How does a binder fit a surface where nonpolar patches lie beside charges of both signs? This site, on an (S)-ureidoglycine aminohydrolase cupin domain-containing protein from Actinomycetes, mixes prolines, valines and tyrosines with acidic residues and arginines across its loops and strands. The binder, a nanobody (VHH), has to cover the nonpolar parts without burying charges that lack a partner.

Target sequence: MTISDVQVLAKGEGVAVIPPPTDYAEVSPGWREVEHRARLEVPGALAAAWEGVPGSVRIPRWPYHEVCVLLRGRVAIEDAEGGRREFGAGESFLVPAGFDGWWHTLEATEKIFVAIPGGAA

Starting nanobody: EVQLVESGGGLVQAGGSLRLSCAASGFTFSLRVMYWYRQAPGKQRVVVASIDSEGDTDYSNSVKGRFTISRDNAKNTVYLQMNSLKPEDTAVYYCAREKSKLNPFELHWGQGTQVTVSS

In silico complex, binder last:
């Protein structure tokens, strides 16, 4: 392998993925996002740049451990009981696999995320 | 319900060409990123190429410049044009898509089509 195998995580790089809104349990009107995924030879992780506009999605069982590093904007994570935390640019957090809750994009946001399978099934 | 059916595989001499097709049904094809994977004997399945809903493509380094992925949304079909084939390209080729955003590490697979490149 050489330097040419090193992949940039940024808007316009890699594989652009727009998850269909019908893949979410609930999604606010006008929800928009784009993932810019690094190409991995085998399924087993996701690493991507992401952008999204204000809106919310319901994820009743977070499908992976998700490490988020916010570059711009503001988001909130809300649990099923209404507990809520906000994060802004420069902050990083992990949503554990199986978390039942919401992602709220509060402002136009850009992040880097890494998704890691939750283990035993 | 979701079905992916590959065709167009066969035996070809090194330096030759093949065109693979994948007929898709049971989902909204135009919204999904489509992949070609391949599995050489005794190896893991690995990604070869992808094409997103906007038609933008990406390729593994081993096939860049030789393989071209394309899609025809009117026919619900994804293609892989394989040129300048090498014996190392011998594998079963699979069409794939992600099951959903909420199951992104699980894929729907076709049954595969064999490509054999002789020297």
């Amino acid at each position: 392998m050489t330097i040419s195998d090193v992949q940039v995580l940024a808007k316009g790089e890699g594989v652009a993925v727009i998850p269909p809104p019908t893949d979410y349990a609930e999604v606010s009107p006008g929800w928009r996002e784009v993932e810019h995924r690094a190409r991995l030879e085998v399924p087993g992780a996701l690493a991507a740049a992401w952008e999204g506009v204000p809106g919310s999605v319901r994820i009743p069982r977070w499908p992976y451990h998700e490490v988020c590093v916010l570059l711009r904007g503001r988001v909130a994570i809300e649990d099923a009981e209404g507990g809520r935390r906000e994060f802004g640019a420069g902050e990083s957090f992990l949503v554990p696999a199986g978390f039942d809750g919401w992602w709220h994009t509060l402002e136009a946001t850009e992040k880097i995320f890494v998704a890691i399978p939750g283990g035993a099934a | 319900e979701v079905q992916l059916v590959e065709s167009g595989g066969g035996l070809v001499q090194a330096g030759g060409s093949l065109r693979l097709s994948c007929a898709a049904s049971g989902f909204t094809f135009s919204l999904r990123v489509m992949y070609w994977y391949r599995q050489a004997p005794g190896k893991q399945r690995v990604v070869v190429a992808s094409i997103d809903s906007e038609g933008d493509t990406d390729y593994s380094n081993s096939v860049k410049g030789r393989f071209t992925i394309s899609r025809d949304n009117a026919k619900n079909t994804v293609y892989l044009q394989m040129n300048s084939l090498k014996p190392e390209d011998t594998a079963v080729y699979y069409c794939a898509r992600e099951k959903s955003k909420l199951n992104p590490f699980e894929l729907h697979w076709g049954q595969g089509t064999q490509v054999t490149v002789s020297s």

All structures and outcomes here are computed predictions, and real binding may differ. Each mutant is made from and compared with the parent, the best design up to that point. Numbering is sequential along each chain, with no antibody scheme applied. Target residues are labelled as such, and all others belong to the binder.

## Mutant 1

Q: P104 in CDR3 rests against target L46, P63 and Y64. What does P104A do?

A: Predicted affinity falls sharply, and the mutant cannot be placed reliably on the target. The proline ring probably both fills this nonpolar patch and holds CDR3 in shape, which alanine does less well.

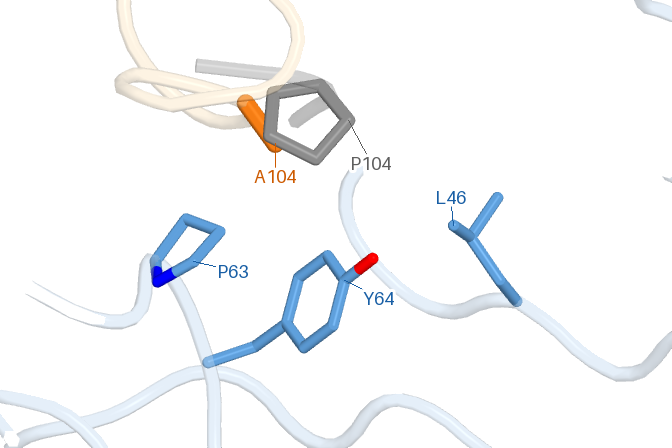
P104A beside target L46, P63 and Y64, with the old side chain gray, the new one orange and target residues blue. Throughout, dashed lines are the polar contacts of just the one model drawn; the description keeps to bonds found in a majority of the models.

## Mutant 2

Q: In CDR3, S100 lies against target D23, while L107 only grazes target P43. How does S100G+L107Y fare?

A: The pair is computed to be favorable, and this mutant becomes the parent. Y107 packs against target P43, G100 keeps only a faint contact with target D23, and S50 leaves target V15. An aromatic ring against proline is a plausible source of the gain, though neither mutation is tested alone.

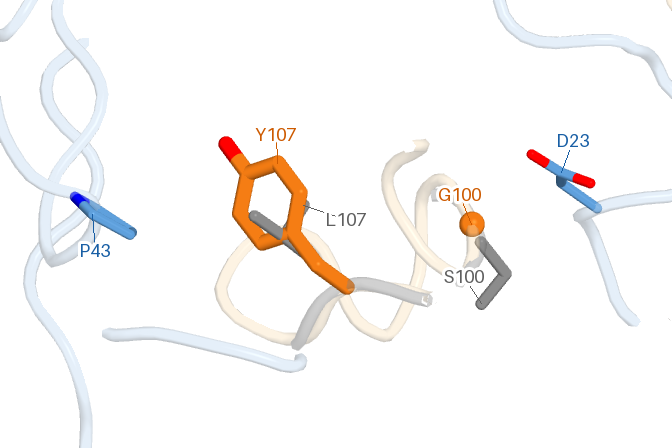
S100G+L107Y with target D23 and P43.

## Mutant 3

Q: F105 in CDR3 sits among target G44, A45, L46, Y64, A115 and P117. What follows from F105M?

A: The mutant is less likely to bind, by the model. Of that pocket, M105 reaches only target G44. A thin, flexible side chain seems unable to cover the surface that a flat ring does.

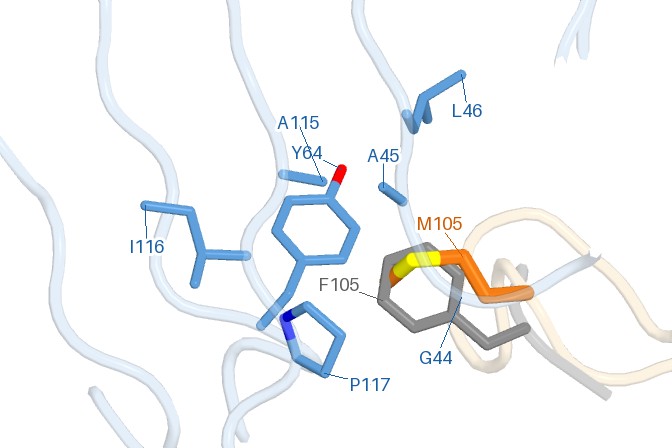
F105M among target G44, A45, L46, Y64, A115, I116 and P117.

## Mutant 4

Q: R32 in CDR1 leans on target P20 and forms a salt bridge with target D23. What is expected of R32A?

A: The predicted effect is strongly negative, and no dependable binding pose emerges. Alanine has neither the reach nor the charge of arginine, so the likely cost is both the packing and the salt bridge.

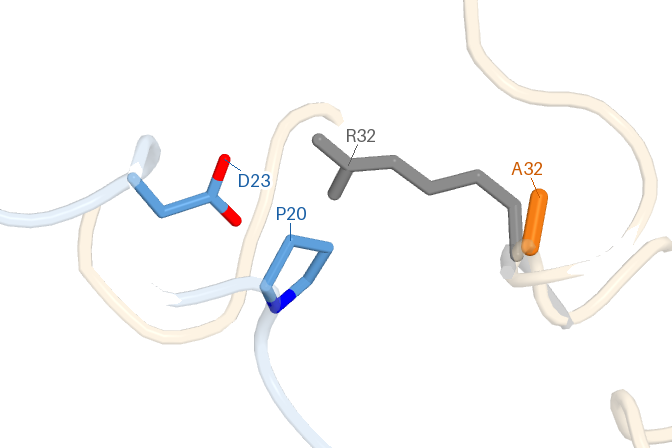
R32A laid onto the parent's pose, near target P20 and D23.

## Mutant 5

Q: K101 in CDR3 packs against target P19, D23 and Y24, with a backbone hydrogen bond to target D23. Its amine pairs with target E35, hydrogen-bonds to target Y64 and lies near the similarly charged target R37. How does K101I compare?

A: Predicted affinity falls. I101 keeps the packing and the backbone bond but loses the links to target E35 and Y64. Those links apparently outweigh any repulsion from target R37.

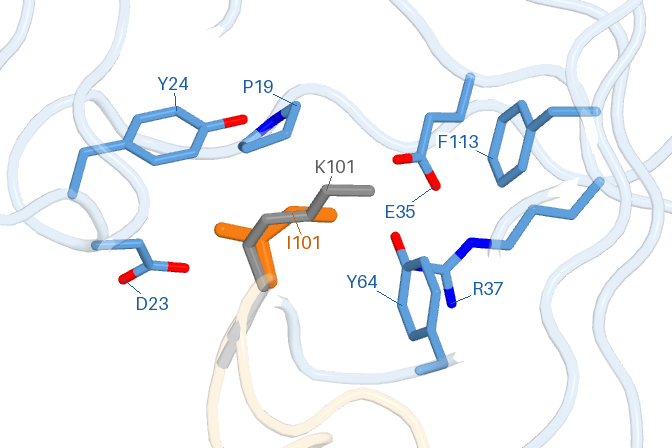
K101I with target P19, D23, Y24, E35, R37 and Y64.

## Mutant 6

Q: L102 in CDR3 contacts target Y24, I59 and P63. What happens with L102V?

A: By the model, this mutant is much less likely to bind, and its position on the target is uncertain. Valine is also nonpolar, but it is shorter and branches next to the backbone, so it may fail to reach the patch.

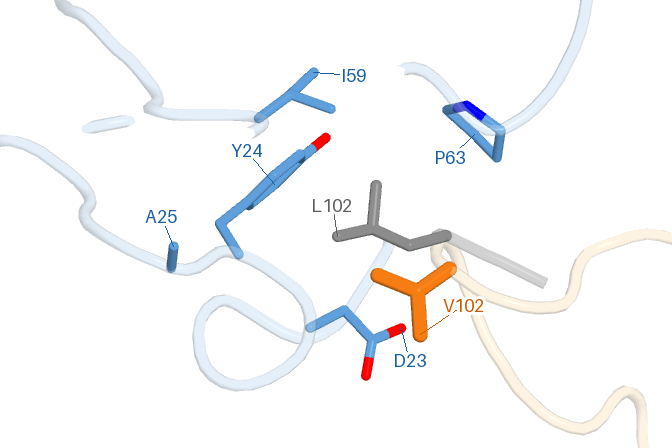
L102V near target Y24, I59 and P63.

## Mutant 7

Q: D52 in CDR2 brushes target V15 and A16, and E98 in CDR3 forms a salt bridge with target R37. What does D52M+E98W do?

A: It is computed to be highly unfavorable. M52 meets target V17, and W98 lies against target V17, P19 and R37, but the salt bridge is gone. The binder also shifts, separating V33, Y37 and V46 from target V17, P43 and E41, respectively. The added bulk may gain local contacts at the expense of the overall fit.

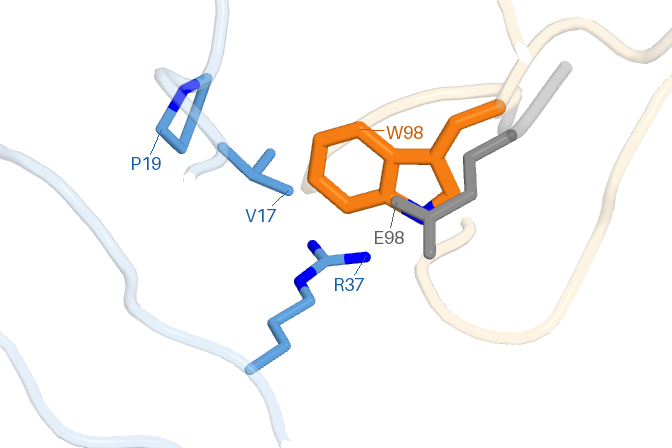
E98W with target V17, P19 and R37.

## Mutant 8

Q: E54 in CDR2 makes no lasting contact with the target. What is the effect of E54G?

A: Predicted affinity rises, and the mutation is carried forward. G54 makes no lasting contact either, so contacts do not explain the gain. Glycine may ease the CDR2 turn, or losing a negative charge may help against a target that is acidic overall.

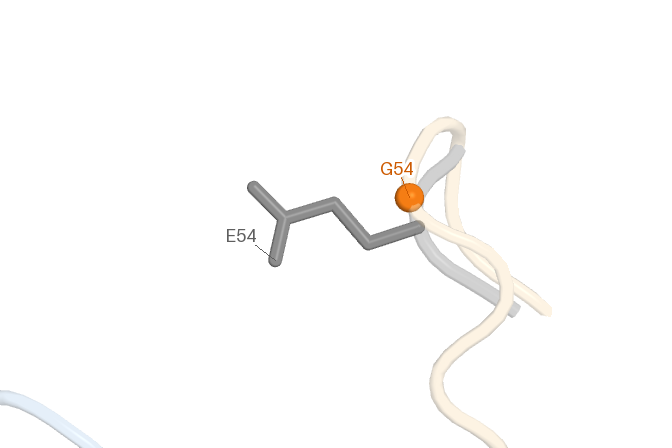
E54G, with no target residue close enough to draw.

## Mutant 9

Q: R32 meets target P20 and pairs with target D23. How does R32P fare?

A: Predicted affinity falls steeply. P32 still touches target P20, but the salt bridge disappears. Farther away, V46 loses target E41, and V47 and Y59 lose target R39. The missing charge is a likely cause, perhaps compounded by proline's constraint on the backbone.

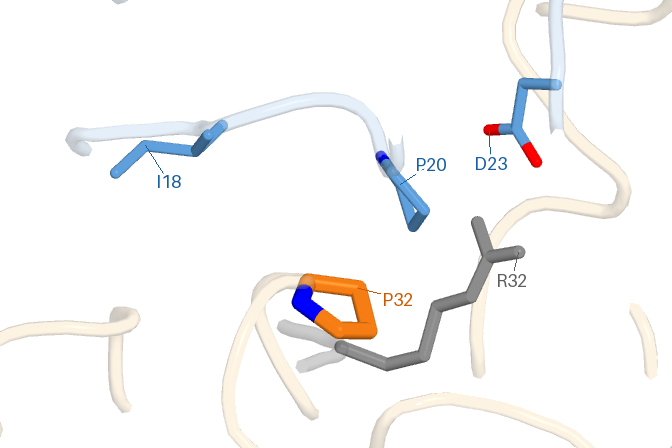
R32P beside target I18, P20 and D23.

## Mutant 10

Q: D56 in CDR2 has no consistent partner on the target. What comes of D56G?

A: The predicted effect is positive, and this mutant is the new parent. G56 gains no partner, so the cause is unclear. As with E54G, reduced negative charge or a freer loop may contribute.

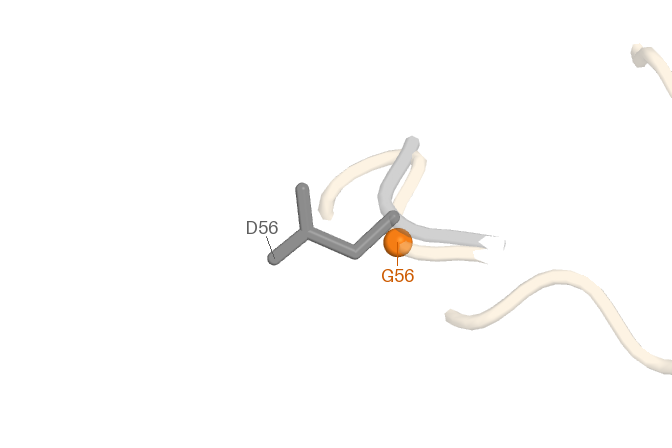
D56G, with no target residue near enough to show.

## Mutant 11

Q: In the current parent, L102 rests on target Y24 and P63. What does L102F do?

A: The mutation is computed to be unfavorable, even though F102 touches target D23 and I59 as well as leucine's partners. Together with L102V, this suggests that the patch suits leucine's particular size and shape. Wider contact need not mean a better fit.

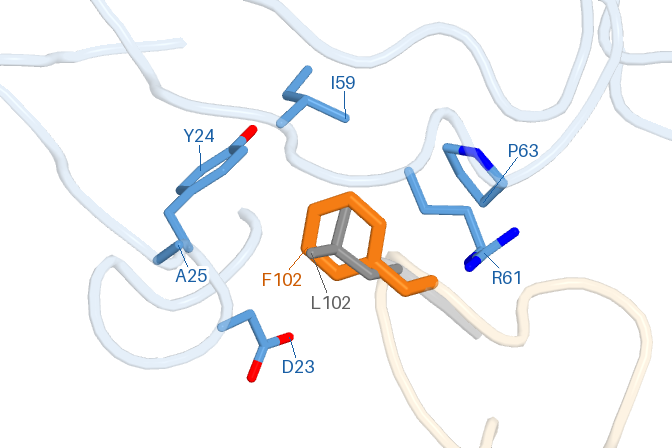
L102F among target D23, Y24, I59 and P63.

## Mutant 12

Q: L102 contacts target Y24 and P63, and Y107 covers target P43. What is expected of L102E+Y107T?

A: The mutant is far less likely to bind, by the model, which finds no reliable pose for it. Glutamate would bring a charge to a largely nonpolar patch, and threonine offers no ring to the proline. Either or both could be responsible.

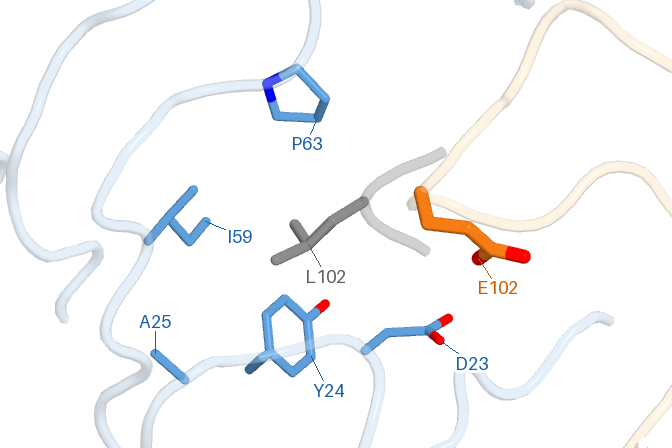
L102E near target Y24, I59 and P63.

## Mutant 13

Q: G100 skims target D23, while K101 packs against target P19, D23 and Y24 and bonds with target E35 and Y64. How does G100H+K101M compare?

A: The predicted effect is large and negative. H100 hardly engages target D23. M101 lies against target V17, P19 and P20 and makes backbone hydrogen bonds to target D23 and R37, without lysine's side-chain bonds. L31 and R32 both lose target P20, and Y37 loses target P43. The missing amine and the bulk at position 100 may each disturb the loop.

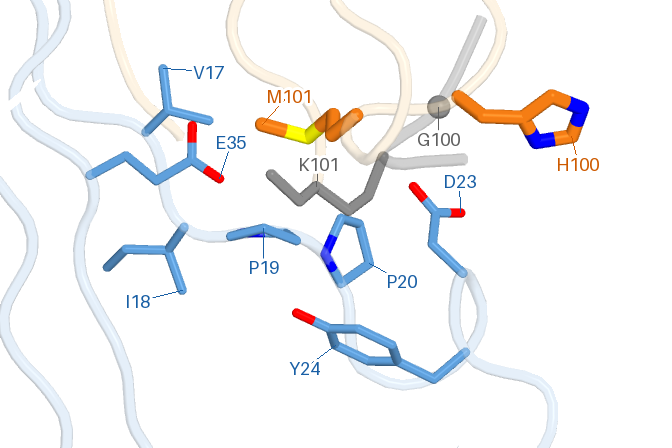
G100H+K101M with target V17, P19, P20, D23, Y24 and E35.

## Mutant 14

Q: R32 engages target P20 and D23, and F105 fills the pocket around target L46 and Y64. What happens with R32Y+F105W?

A: Predicted affinity falls a long way. Y32 keeps target P20 but forms no salt bridge. W105 retains most of the pocket, gaining target P43 and losing target L46. The other R32 mutants point to the lost salt bridge as a likely factor, while tryptophan's own effect remains unknown.

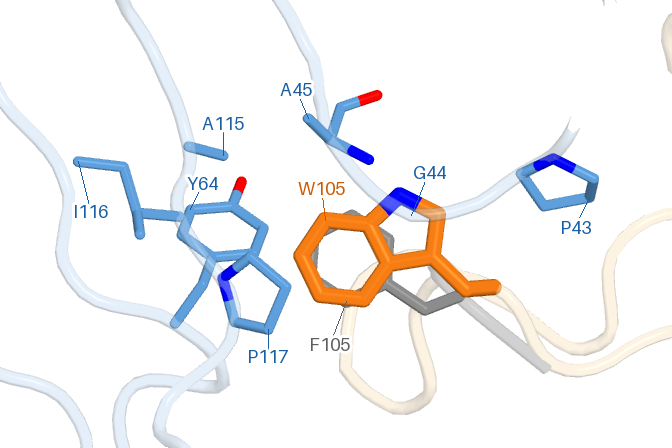
F105W among target P43, G44, A45, Y64, A115 and P117.

## Mutant 15

Q: E98 pairs with target R37, and K101 bonds with target E35 and Y64. What does E98W+K101V do?

A: The pair is computed to be unfavorable. W98 lies on target V17, P19 and R37. V101 preserves the packing against target P19, D23 and Y24 and the backbone bond, while L102 loses target P63. New nonpolar contact apparently does not repay the lost charge pairing.

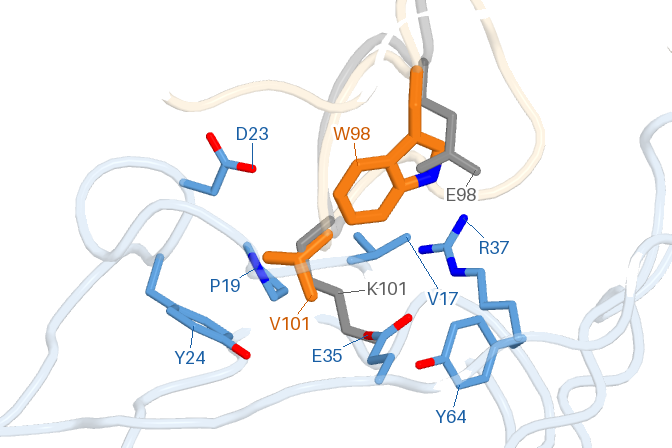
E98W+K101V with target V17, P19, D23, Y24, E35, R37 and Y64.

## Mutant 16

Q: In CDR1, R32 contacts target P20 and D23, while Y35 lightly touches target V15 and R37. How does R32L+Y35M fare?

A: Binding is much less likely, by the model, and no trustworthy pose results. Leucine cannot pair with target D23, a shortcoming of every R32 replacement so far, although Y35M may also contribute.

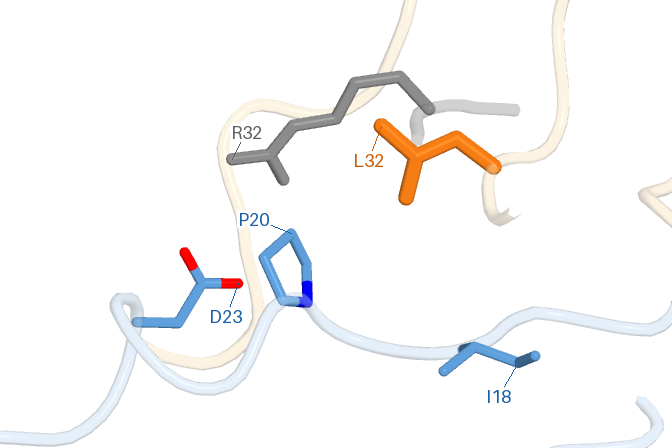
R32L near target I18, P20 and D23.

## Mutant 17

Q: L31 in CDR1 sits against target P20. What is the effect of L31W?

A: Predicted affinity is essentially unchanged, and the parent keeps leucine. W31 rests on the same target proline. This position probably lies at the rim, where a larger side chain has room but little to gain.

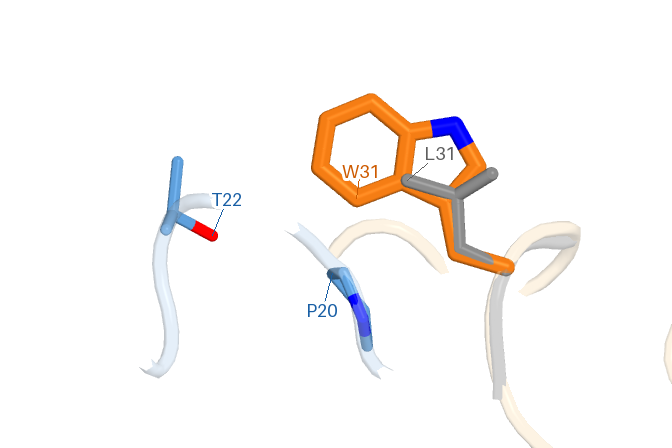
L31W beside target P20 and T22.

## Mutant 18

Q: G100 makes only a glancing contact with target D23. What follows from G100K?

A: The mutation is computed to be very unfavorable. K100 finds no stable partner despite the nearby aspartate, and the binder moves. In the framework, Y37 and Q44 lose target P43 and V42, respectively, and V47 loses its backbone hydrogen bond with target E41. A long side chain here may be incompatible with the parent's loop shape.

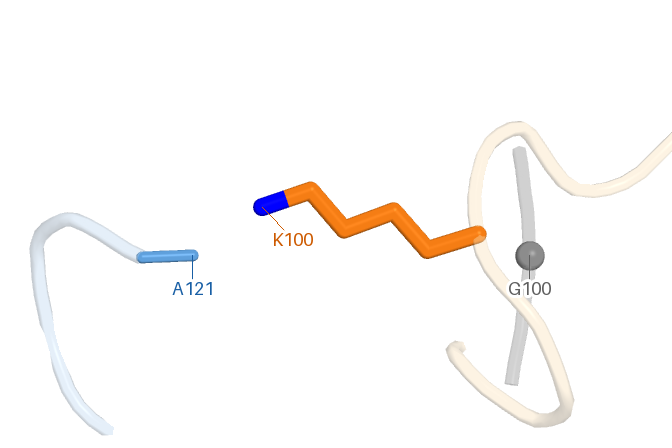
G100K with target A121, showing the parent laid onto the mutant's pose.

## Mutant 19

Q: V33 in CDR1 packs against target V17. What does V33T do?

A: The predicted effect is negative. T33 trades that packing for a hydrogen bond to the backbone of target A16, and V47 no longer packs against target E41. Threonine resembles valine in shape, but its hydroxyl must shed water to bond, so the nonpolar contact is probably worth more.

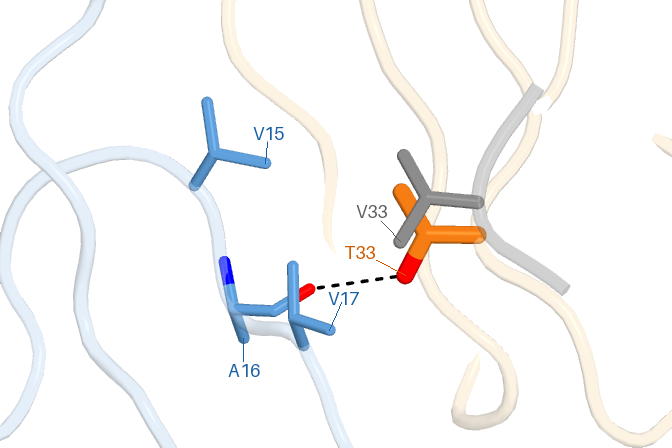
V33T with target V15, A16 and V17.

## The final design

The best design is mutant 10, which carries E54G+D56G+S100G+L107Y. Its predicted affinity is far above that of the starting nanobody, and its interface is modelled with confidence.

Final sequence: EVQLVESGGGLVQAGGSLRLSCAASGFTFSLRVMYWYRQAPGKQRVVVASIDSGGGTDYSNSVKGRFTISRDNAKNTVYLQMNSLKPEDTAVYYCAREKGKLNPFEYHWGQGTQVTVSS

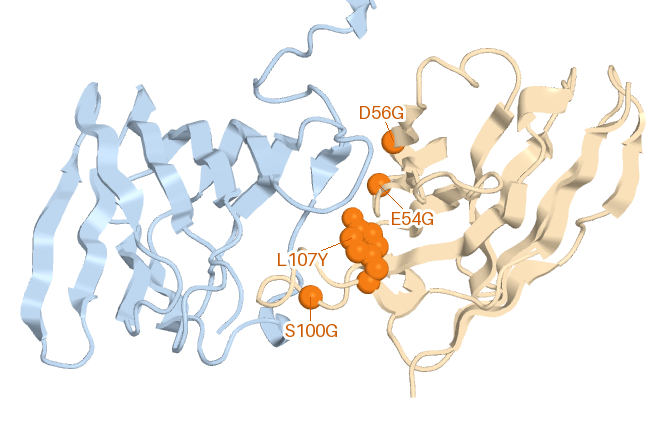
The final complex, with the target pale blue, the binder pale orange and the side chains that differ from the start as orange spheres.

## What this target wants from a binder

The predictions favor matched charges beside closely fitted nonpolar side chains. Arginine at 32 pairs with target D23, and lysine at 101 reaches target E35 and Y64. Glutamate at 98 pairs with target R37 and seems worth keeping, although it is only replaced in double mutants.

For packing, they favor valine at 33 on target V17, leucine at 102 on target Y24 and P63, proline at 104 on target P63 and Y64, and phenylalanine at 105 in the adjoining pocket. Glycine at 100 and tyrosine at 107 are favored as a pair, and glycine is preferred to an acidic residue at 54 and 56. Framework residues Y37, Q44, V46 and V47, with D58 and Y59 in CDR2, line the target loop from R39 to P43. None is mutated directly, but several strongly unfavorable mutants lose contacts there.

The predictions argue against giving up salt bridges for nonpolar contact, resizing L102, removing the rings at 104 and 105, making position 33 polar, or placing a large side chain at 100.